Side-chain substitutions in a nanobody against a Brix domain protein

The target is a probable Brix domain-containing ribosomal biogenesis protein from a Candidatus Bathyarchaeota archaeon: MILLTTSRRPTRNVRTFCRDLSHVIPGTLRVNRGKLSRMGIAEKALELNAEKVAVIDRWKGGPGKIQLFRVVGGEGLKLIPPIIYLRGVTLRREIPGAIIRGRRIKSMAILESQGATSDIEKFKNACSEFFEIPIISQSEVLGGKYDAFMKIFTDKVGYLIVTFILLPEKIETGPRMKISHLIWETNHAG

The starting binder is a nanobody: QVKLEESGGGLVQAGGSLRLSCAASERISDDSIMAWFRQAPGAEREFVAVIILFDGNTYYADSVKGRFTISRDNAKVTVYLQMNNLKREDTAVYFCAVARRGFSVSKAGNYDYWGQGTQVTVSS

Predicted structure:
């Protein structure tokens, strides 16, 4: 079980993005942040038997950053790299032709890509580990075992793109994330 | 074409302090990052510190955490590295760098613009 939540005082777009992720990634559960502290979120995670938490923070009205955490008993949240800085998102309702109703995604994989840089492979492995979804070949994607796959690639200007594709139709369902930076160094100035 | 110029290097005794500056030829956009790297003789260039201009957050290599502080001016033209409690292991040429996009901030290859470097030498 993985909890998805926001920072305090989220905007509508931040809340919708969080909901979109919870509907697409199996094993995730959205929890309203309200006034909960980081410790309060850790306690909520324990109550729900969740070992991991993802927090979506806002920037200039939209989703700006995603932080990943492991729950450490009743002691709080331990940050797991990478910290994901977002240049922007496209919500599921904003994707032309997306099928967002009447579909339950129970199984998901990350599509293995040819020629990916070591940075992209490292990120795929981190996503696979955190979200507990396998990395599979294109032939395995076509084998009918999965309801959707997470696609990770670089756009023409060099931003890292994460999106979700429904199977068997191979239709983008979103949400789509445009990532500017990944921070693997989780130490903070003391 | 961003041009970067480091200053503030020199000779300092162990335990001492030094402040490096990196001046950019133009304002750096909020979606960029600015970083310090260093290179000791015979070693590869190693990550020291980064500031994310987006939210002002800073991140550090383990070897300098608690001793070094990266900061910027409000105009985002100058980045500073305050180095305290210097050790002989900190002796290196220090480089300022900027990346517009980067999927690992600790990899020198992800940085688009580099300064020429400034020497820091820590004596015992």
């Amino acid at each position: 079980m993985i909890l998805l939540t926001t920072s305090r005082r989220p905007t509508r777009n931040v809340r919708t993005f969080c909901r979109d992720l919870s509907h697409v990634i199996p094993g995730t559960l959205r929890v309203n942040r309200g006034k909960l502290s980081r410790m309060g979120i850790a306690e909520k995670a324990l109550e729900l038997n969740a070992e991991k938490v993802a927090v979506i923070d806002r920037w200039k009205g939209g989703p700006g950053k995603i932080q990943l955490f492991r729950v450490v008993g009743g002691e709080g949240l331990k940050l797991i790299p990478p910290i994901i800085y977002l240049r922007g998102v496209t919500l599921r309702r904003e994707i032309p032709g997306a099928i967002i109703r009447g579909r339950r995604i129970k199984s998901m994989a990350i599509l293995e890509s040819q020629g990916a840089t070591s940075d992209i492979e490292k990120f795929k492995n981190a996503c696979s580990e955190f979200f507990e979804i396998p990395i599979i070949s294109q032939s395995e994607v076509l084998g009918g075992k999965y309801d959707a796959f997470m696609k990770i690639f670089t756009d023409k200007v060099g931003y890292l793109i994460v999106t979700f594709i429904l199977l068997p139709e191979k239709i983008e369902t979103g949400p789509r994330m445009k990532i500017s930076h990944l921070i693997w160094e989780t130490n903070h100035a003391g | 074409q961003v041009k970067l110029e480091e200053s503030g290097g020199g000779l300092v005794q162990a335990g001492g302090s030094l402040r490096l500056s990196c001046a950019a030829s133009e304002r750096i956009s909020d979606d960029s990052i600015m970083a310090w790297f260093r290179q000791a003789p015979g070693a590869e260039r190693e990550f020291v510190a980064v500031i994310i201009l987006f939210d002002g957050n800073t991140y550090y290599a383990d070897s300098v955490k608690g001793r070094f502080t990266i900061s910027r001016d409000n105009a985002k033209v100058t980045v500073y590295l305050q180095m305290n409690n210097l050790k002989r292991e900190d002796t290196a040429v220090y480089f300022c760098a900027v990346a517009r996009r980067g999927f690992s901030v600790s990899k020198a290859g992800n940085y688009d613009y580099w300064g020429q470097g400034t020497q820091v030498t820590v004596s015992s």

Residues are numbered sequentially along each chain, without antibody numbering conventions. The site is built largely from target strands. The binder's CDR1 reaches target K60, R87 and H181, while CDR2 lies against W59, K65, Y85 and I183. CDR3 pairs with the backbone of target S180 and L182 and extends to Y159 and the helical D119. All structures and binding effects are computed rather than measured, and may be mistaken. Each variant is compared with the parent, the best design so far.

The first variant combines Y59T in CDR2 with K107Y in CDR3. Binder Y59 packs against target I83, I183 and E185 and hydrogen-bonds to Y85, while K107 engages target S118 and forms a salt bridge with D119. Here the pair lowers predicted binding. T59 reaches only E185, and Y107 finds no lasting partner. Losing either the ring or the charge could be responsible.

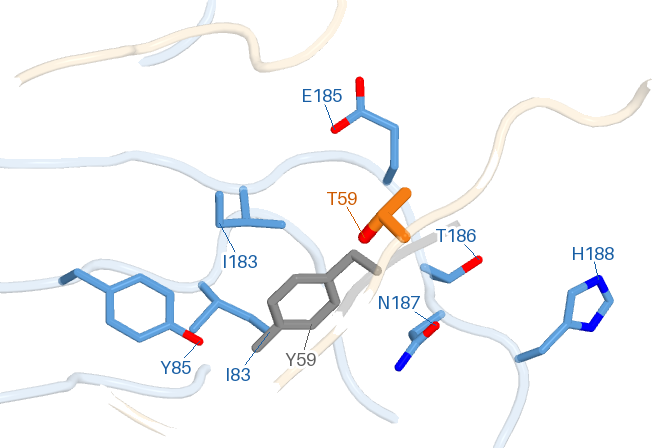
Y59T near target I83, Y85, I183 and E185, with the old side chain gray, the new one orange and target residues blue. The close-ups each come from a single predicted structure, whose polar contacts are dashed; the discussion ignores those that don't recur across predictions.

N57D alters a CDR2 residue that hydrogen-bonds to target Y85. According to the prediction, this variant binds much as the parent does, and it is not adopted. D57 gives up that bond for a salt bridge with target K65, apparently an even exchange.

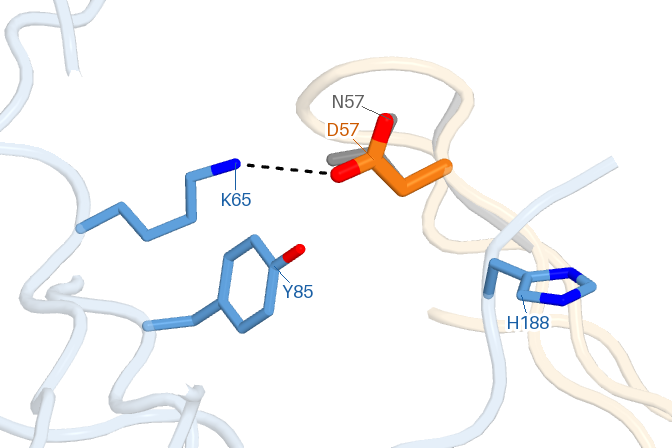
N57D with target K65 and Y85.

The next variant pairs I52D with A99I. Binder I52 rests on target Y85 and I183, whereas A99 only grazes H181. When both are introduced, predicted binding is greatly weakened. No reliable pose emerges. Burying a carboxylate against nonpolar surface is a plausible cause, but A99I may contribute.

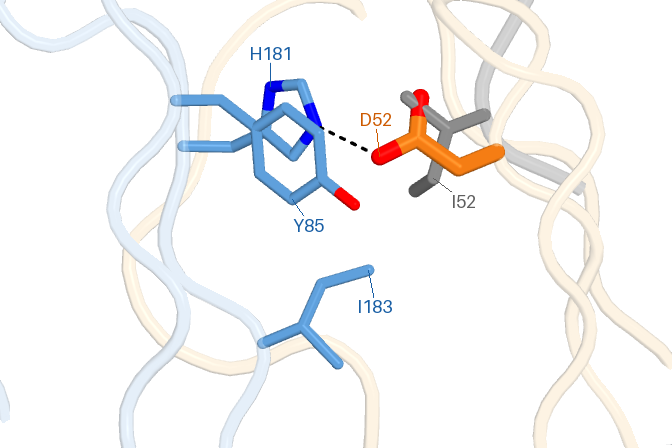
I52D with target Y85, H181 and I183.

F103Y adds a hydroxyl to a CDR3 ring that lies against target D119, Y159, L160 and L182. The substitution seems to enhance affinity in the model, and this variant becomes the parent. Y103 retains much of the packing and hydrogen-bonds to the backbone of target G158, L160 and I179. The hydroxyl probably satisfies main-chain polar groups that phenylalanine cannot.

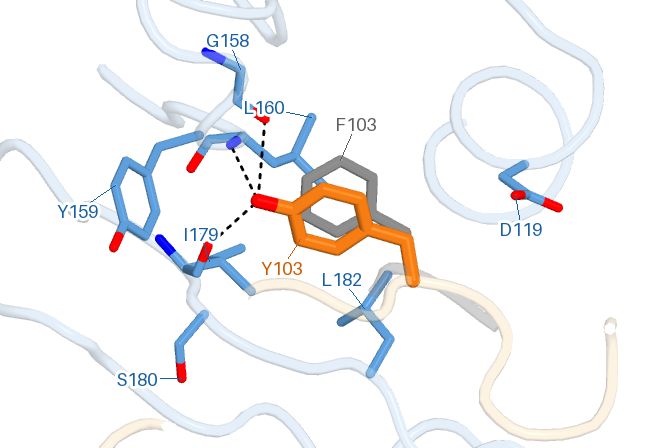
F103Y among target G158, Y159, L160, I179 and L182.

D55E lengthens a CDR2 side chain that forms a salt bridge with target K65 and both packs against and hydrogen-bonds to Y85. Here it lowers predicted binding. E55 preserves these interactions and also touches target W59, although binder F54 loses contact with target G64. The contacts offer no clear explanation, but the longer chain may disturb its neighbor.

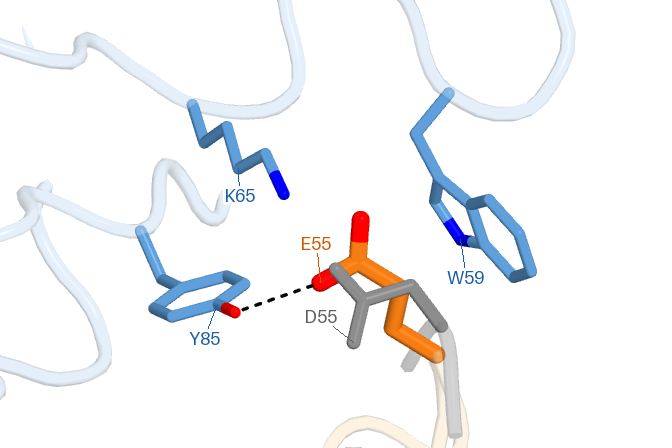
D55E with target W59, K65 and Y85.

D55H replaces the same aspartate, the partner of target K65 and Y85, with an imidazole. According to the prediction, the variant binds far worse than the parent. H55 packs against target W59 and Y85 and bonds to the G64 backbone, but the salt bridge and the hydrogen bond to Y85 disappear. Binder F54 also leaves target G64 and Y85. Both results suggest that this position needs a short side chain as well as a negative charge.

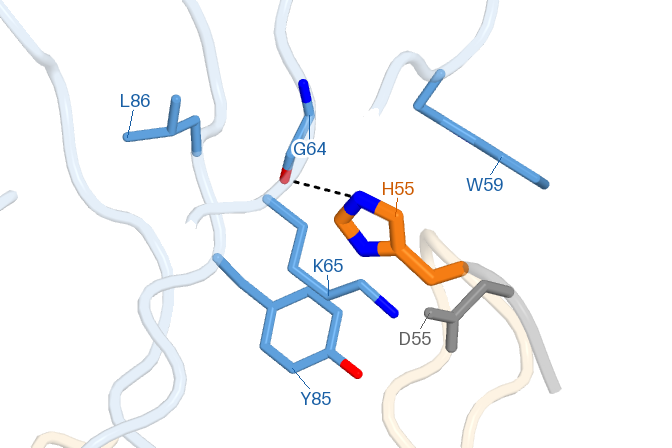
D55H with target W59, G64, K65 and Y85.

R100V and N110Q are made together in CDR3, where the original residues merely brush target H181 and D119, respectively. When they enter the parent, predicted binding improves, and both are carried forward. Q110 hydrogen-bonds to target D119, while V100 stays at the margin of the interface. The longer reach of glutamine may help, as may an effect of valine on loop shape, but the variant cannot separate them.

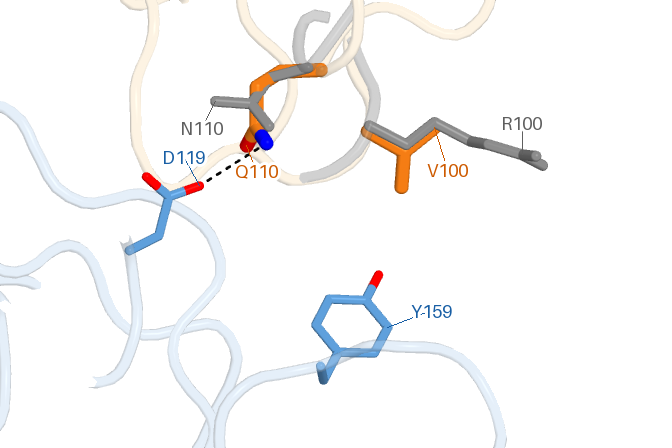
R100V and N110Q with target D119 and Y159.

Y103R replaces the tyrosine that packs against target Y159, L160 and I179 through L182 and bonds to the backbone there. It seems to diminish predicted affinity sharply. R103 forms a salt bridge with target D119, but binder K107 loses its own, and the packing along I179 through L182 vanishes. A flexible cation is apparently a poor substitute for a ring in this pocket.

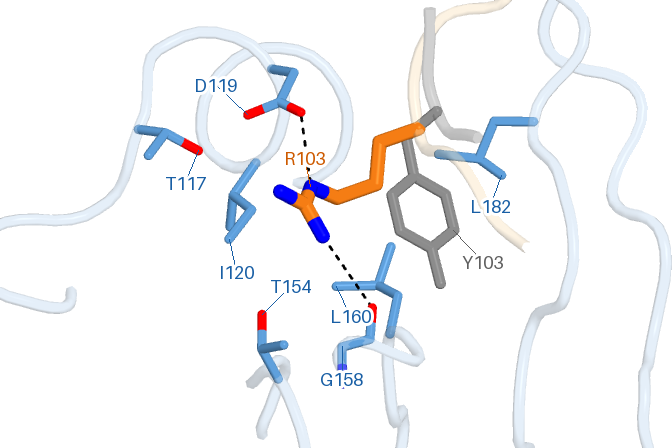
R103, introduced by Y103R, with target D119, G158, L160 and L182.

F54Q changes a CDR2 ring lying against target W59, G64, K65 and Y85. Here the substitution raises predicted binding, and the variant becomes the parent. Q54 still packs against W59 and Y85 and adds a hydrogen bond to the G64 backbone. Glutamine probably fits because its methylenes can rest on aromatic rings while its amide meets the main chain.

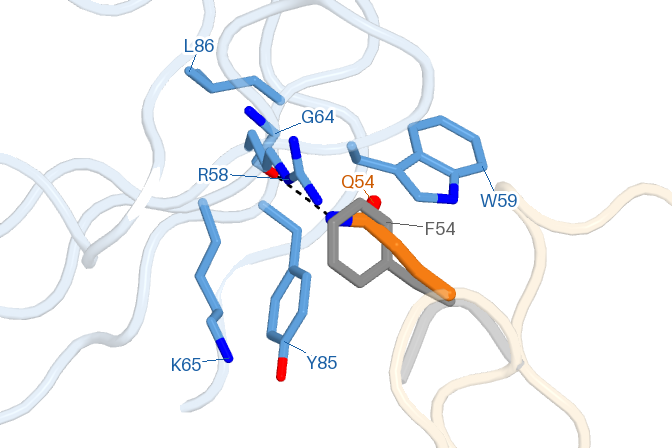
F54Q with target W59, G64, K65 and Y85.

I33E places an acid in CDR1, where isoleucine contacts target H181. According to the prediction, this variant binds much worse than the parent. E33 hydrogen-bonds to the histidine, but binder Y103 loses contact with H181 and Q110 loses its bond to target D119. The new bond probably fails to repay the cost of stripping water from a charge.

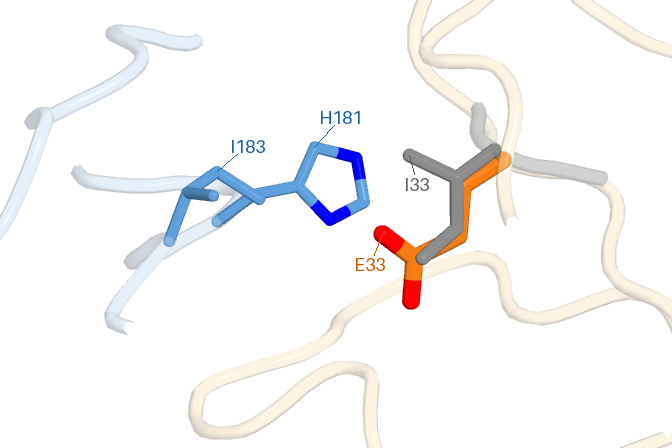
I33E with target H181 and I183.

R101G removes a CDR3 side chain from a position that packs against target G158 and Y159 and bonds to the V157 backbone. When it is introduced, predicted binding is severely weakened. G101 scarcely reaches the target, and binder D30 also loses its salt bridge with target K60. Lost contacts and a more flexible loop may both contribute.

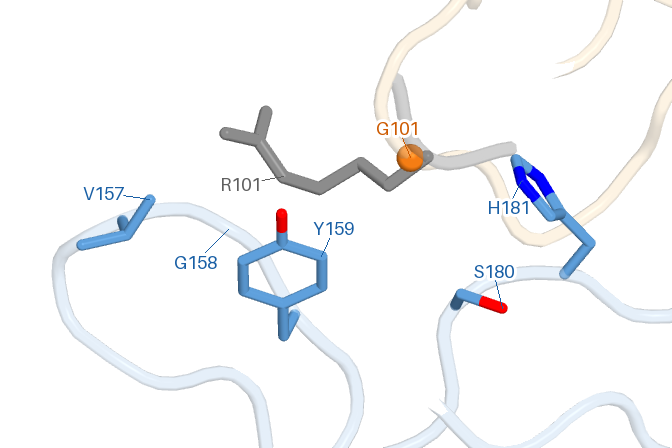
R101G with target V157, G158 and Y159.

V100I enlarges a binder residue that only skims target Y159, S180 and H181. It seems to leave predicted affinity intact, and the parent keeps valine. I100 is just as peripheral, so the added carbon probably has little to pack against.

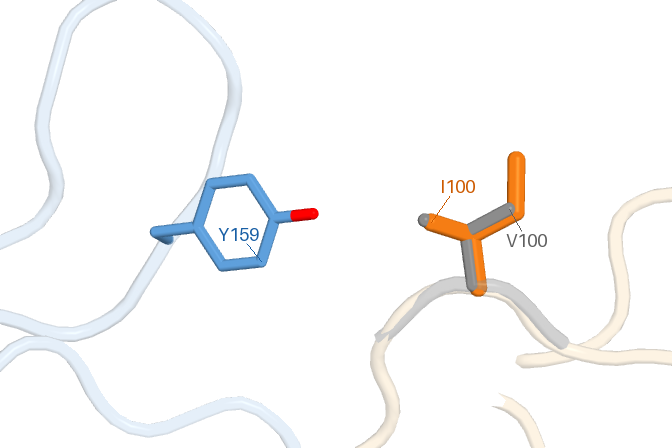
V100I beside target Y159.

Y103F removes the hydroxyl from the binder tyrosine that bonds to the backbone of target L160 and I179. Here the reversion lowers predicted binding. F103 still packs against L160, I179 and L182, but those hydrogen bonds are gone. This agrees with the earlier F103Y result and supports a role for the hydroxyl itself.

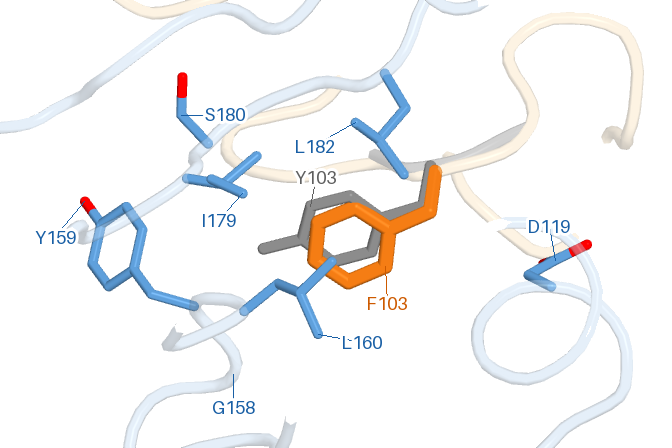
Y103F among target Y159, L160, I179 and L182.

I33V shortens the CDR1 residue resting on target H181. According to the prediction, the variant binds about as well as the parent, which retains isoleucine. V33 maintains the contact. Set beside I33E, this suggests that nonpolar character matters more here than exact size.

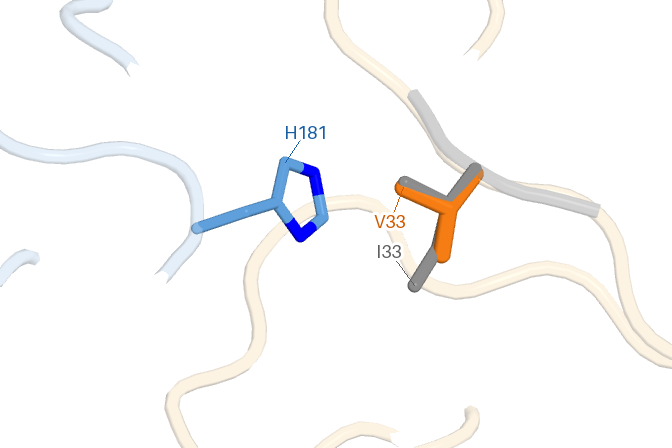
I33V beside target H181.

I52Y puts an aromatic ring where binder isoleucine meets target Y85 and I183. When it is introduced, predicted binding falls steeply. Y52 keeps both contacts and reaches target H181, but binder V105 loses its packing against I183. The ring is probably too bulky for a space shared with CDR3.

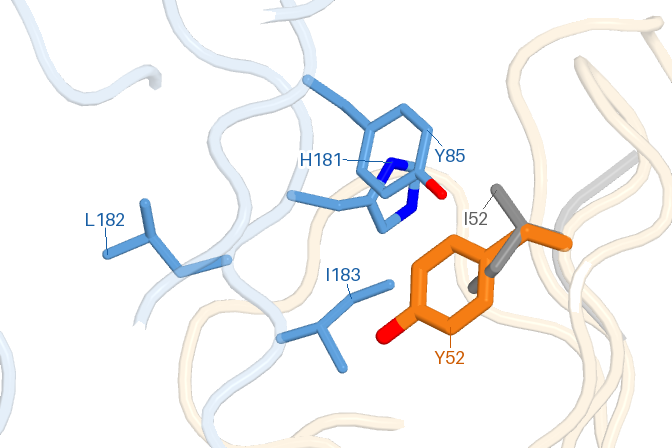
I52Y with target Y85, H181 and I183.

I52R is combined with S104T, changing the same contact with target Y85 and I183 along with a CDR3 serine that grazes D119. The pair seems to diminish predicted affinity greatly. The model yields no dependable arrangement of the complex. S104T cannot be excluded as a cause, but all the variants at position 52 are consistent with a need for a compact, nonpolar residue.

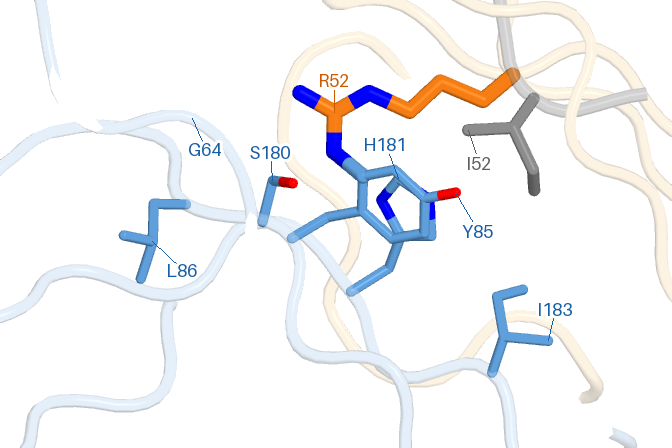
I52R with target Y85, H181 and I183.

The best design carries F54Q, R100V, F103Y and N110Q, and is predicted to bind far better than the starting nanobody, with a confidently modeled interface: QVKLEESGGGLVQAGGSLRLSCAASERISDDSIMAWFRQAPGAEREFVAVIILQDGNTYYADSVKGRFTISRDNAKVTVYLQMNNLKREDTAVYFCAVAVRGYSVSKAGQYDYWGQGTQVTVSS

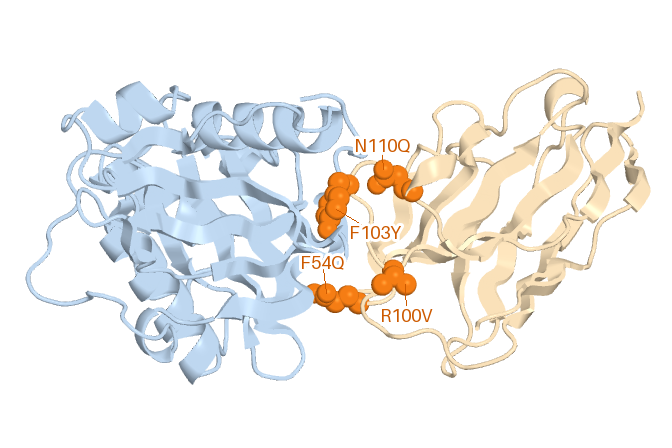
The final complex, with the target pale blue, the binder pale orange and side chains that differ from the start as orange spheres.

Against this target, the predictions favor side chains that combine packing with hydrogen bonds to the target backbone. Binder position 103 prefers tyrosine at target L160 and I179, position 54 prefers glutamine to phenylalanine at G64, and position 101 prefers arginine to glycine at V157. Compact aliphatic residues suit position 52, against target Y85 and I183, and position 33, against H181. Position 55 favors a short acid facing target K65. Binder Y59, K107, V100 and Q110 belong to the favored design, although their benefit was seen only in paired substitutions. The predictions argue against charge at position 33 and probably 52, added bulk at 52 or 55, and trading the ring at 103 for a salt bridge.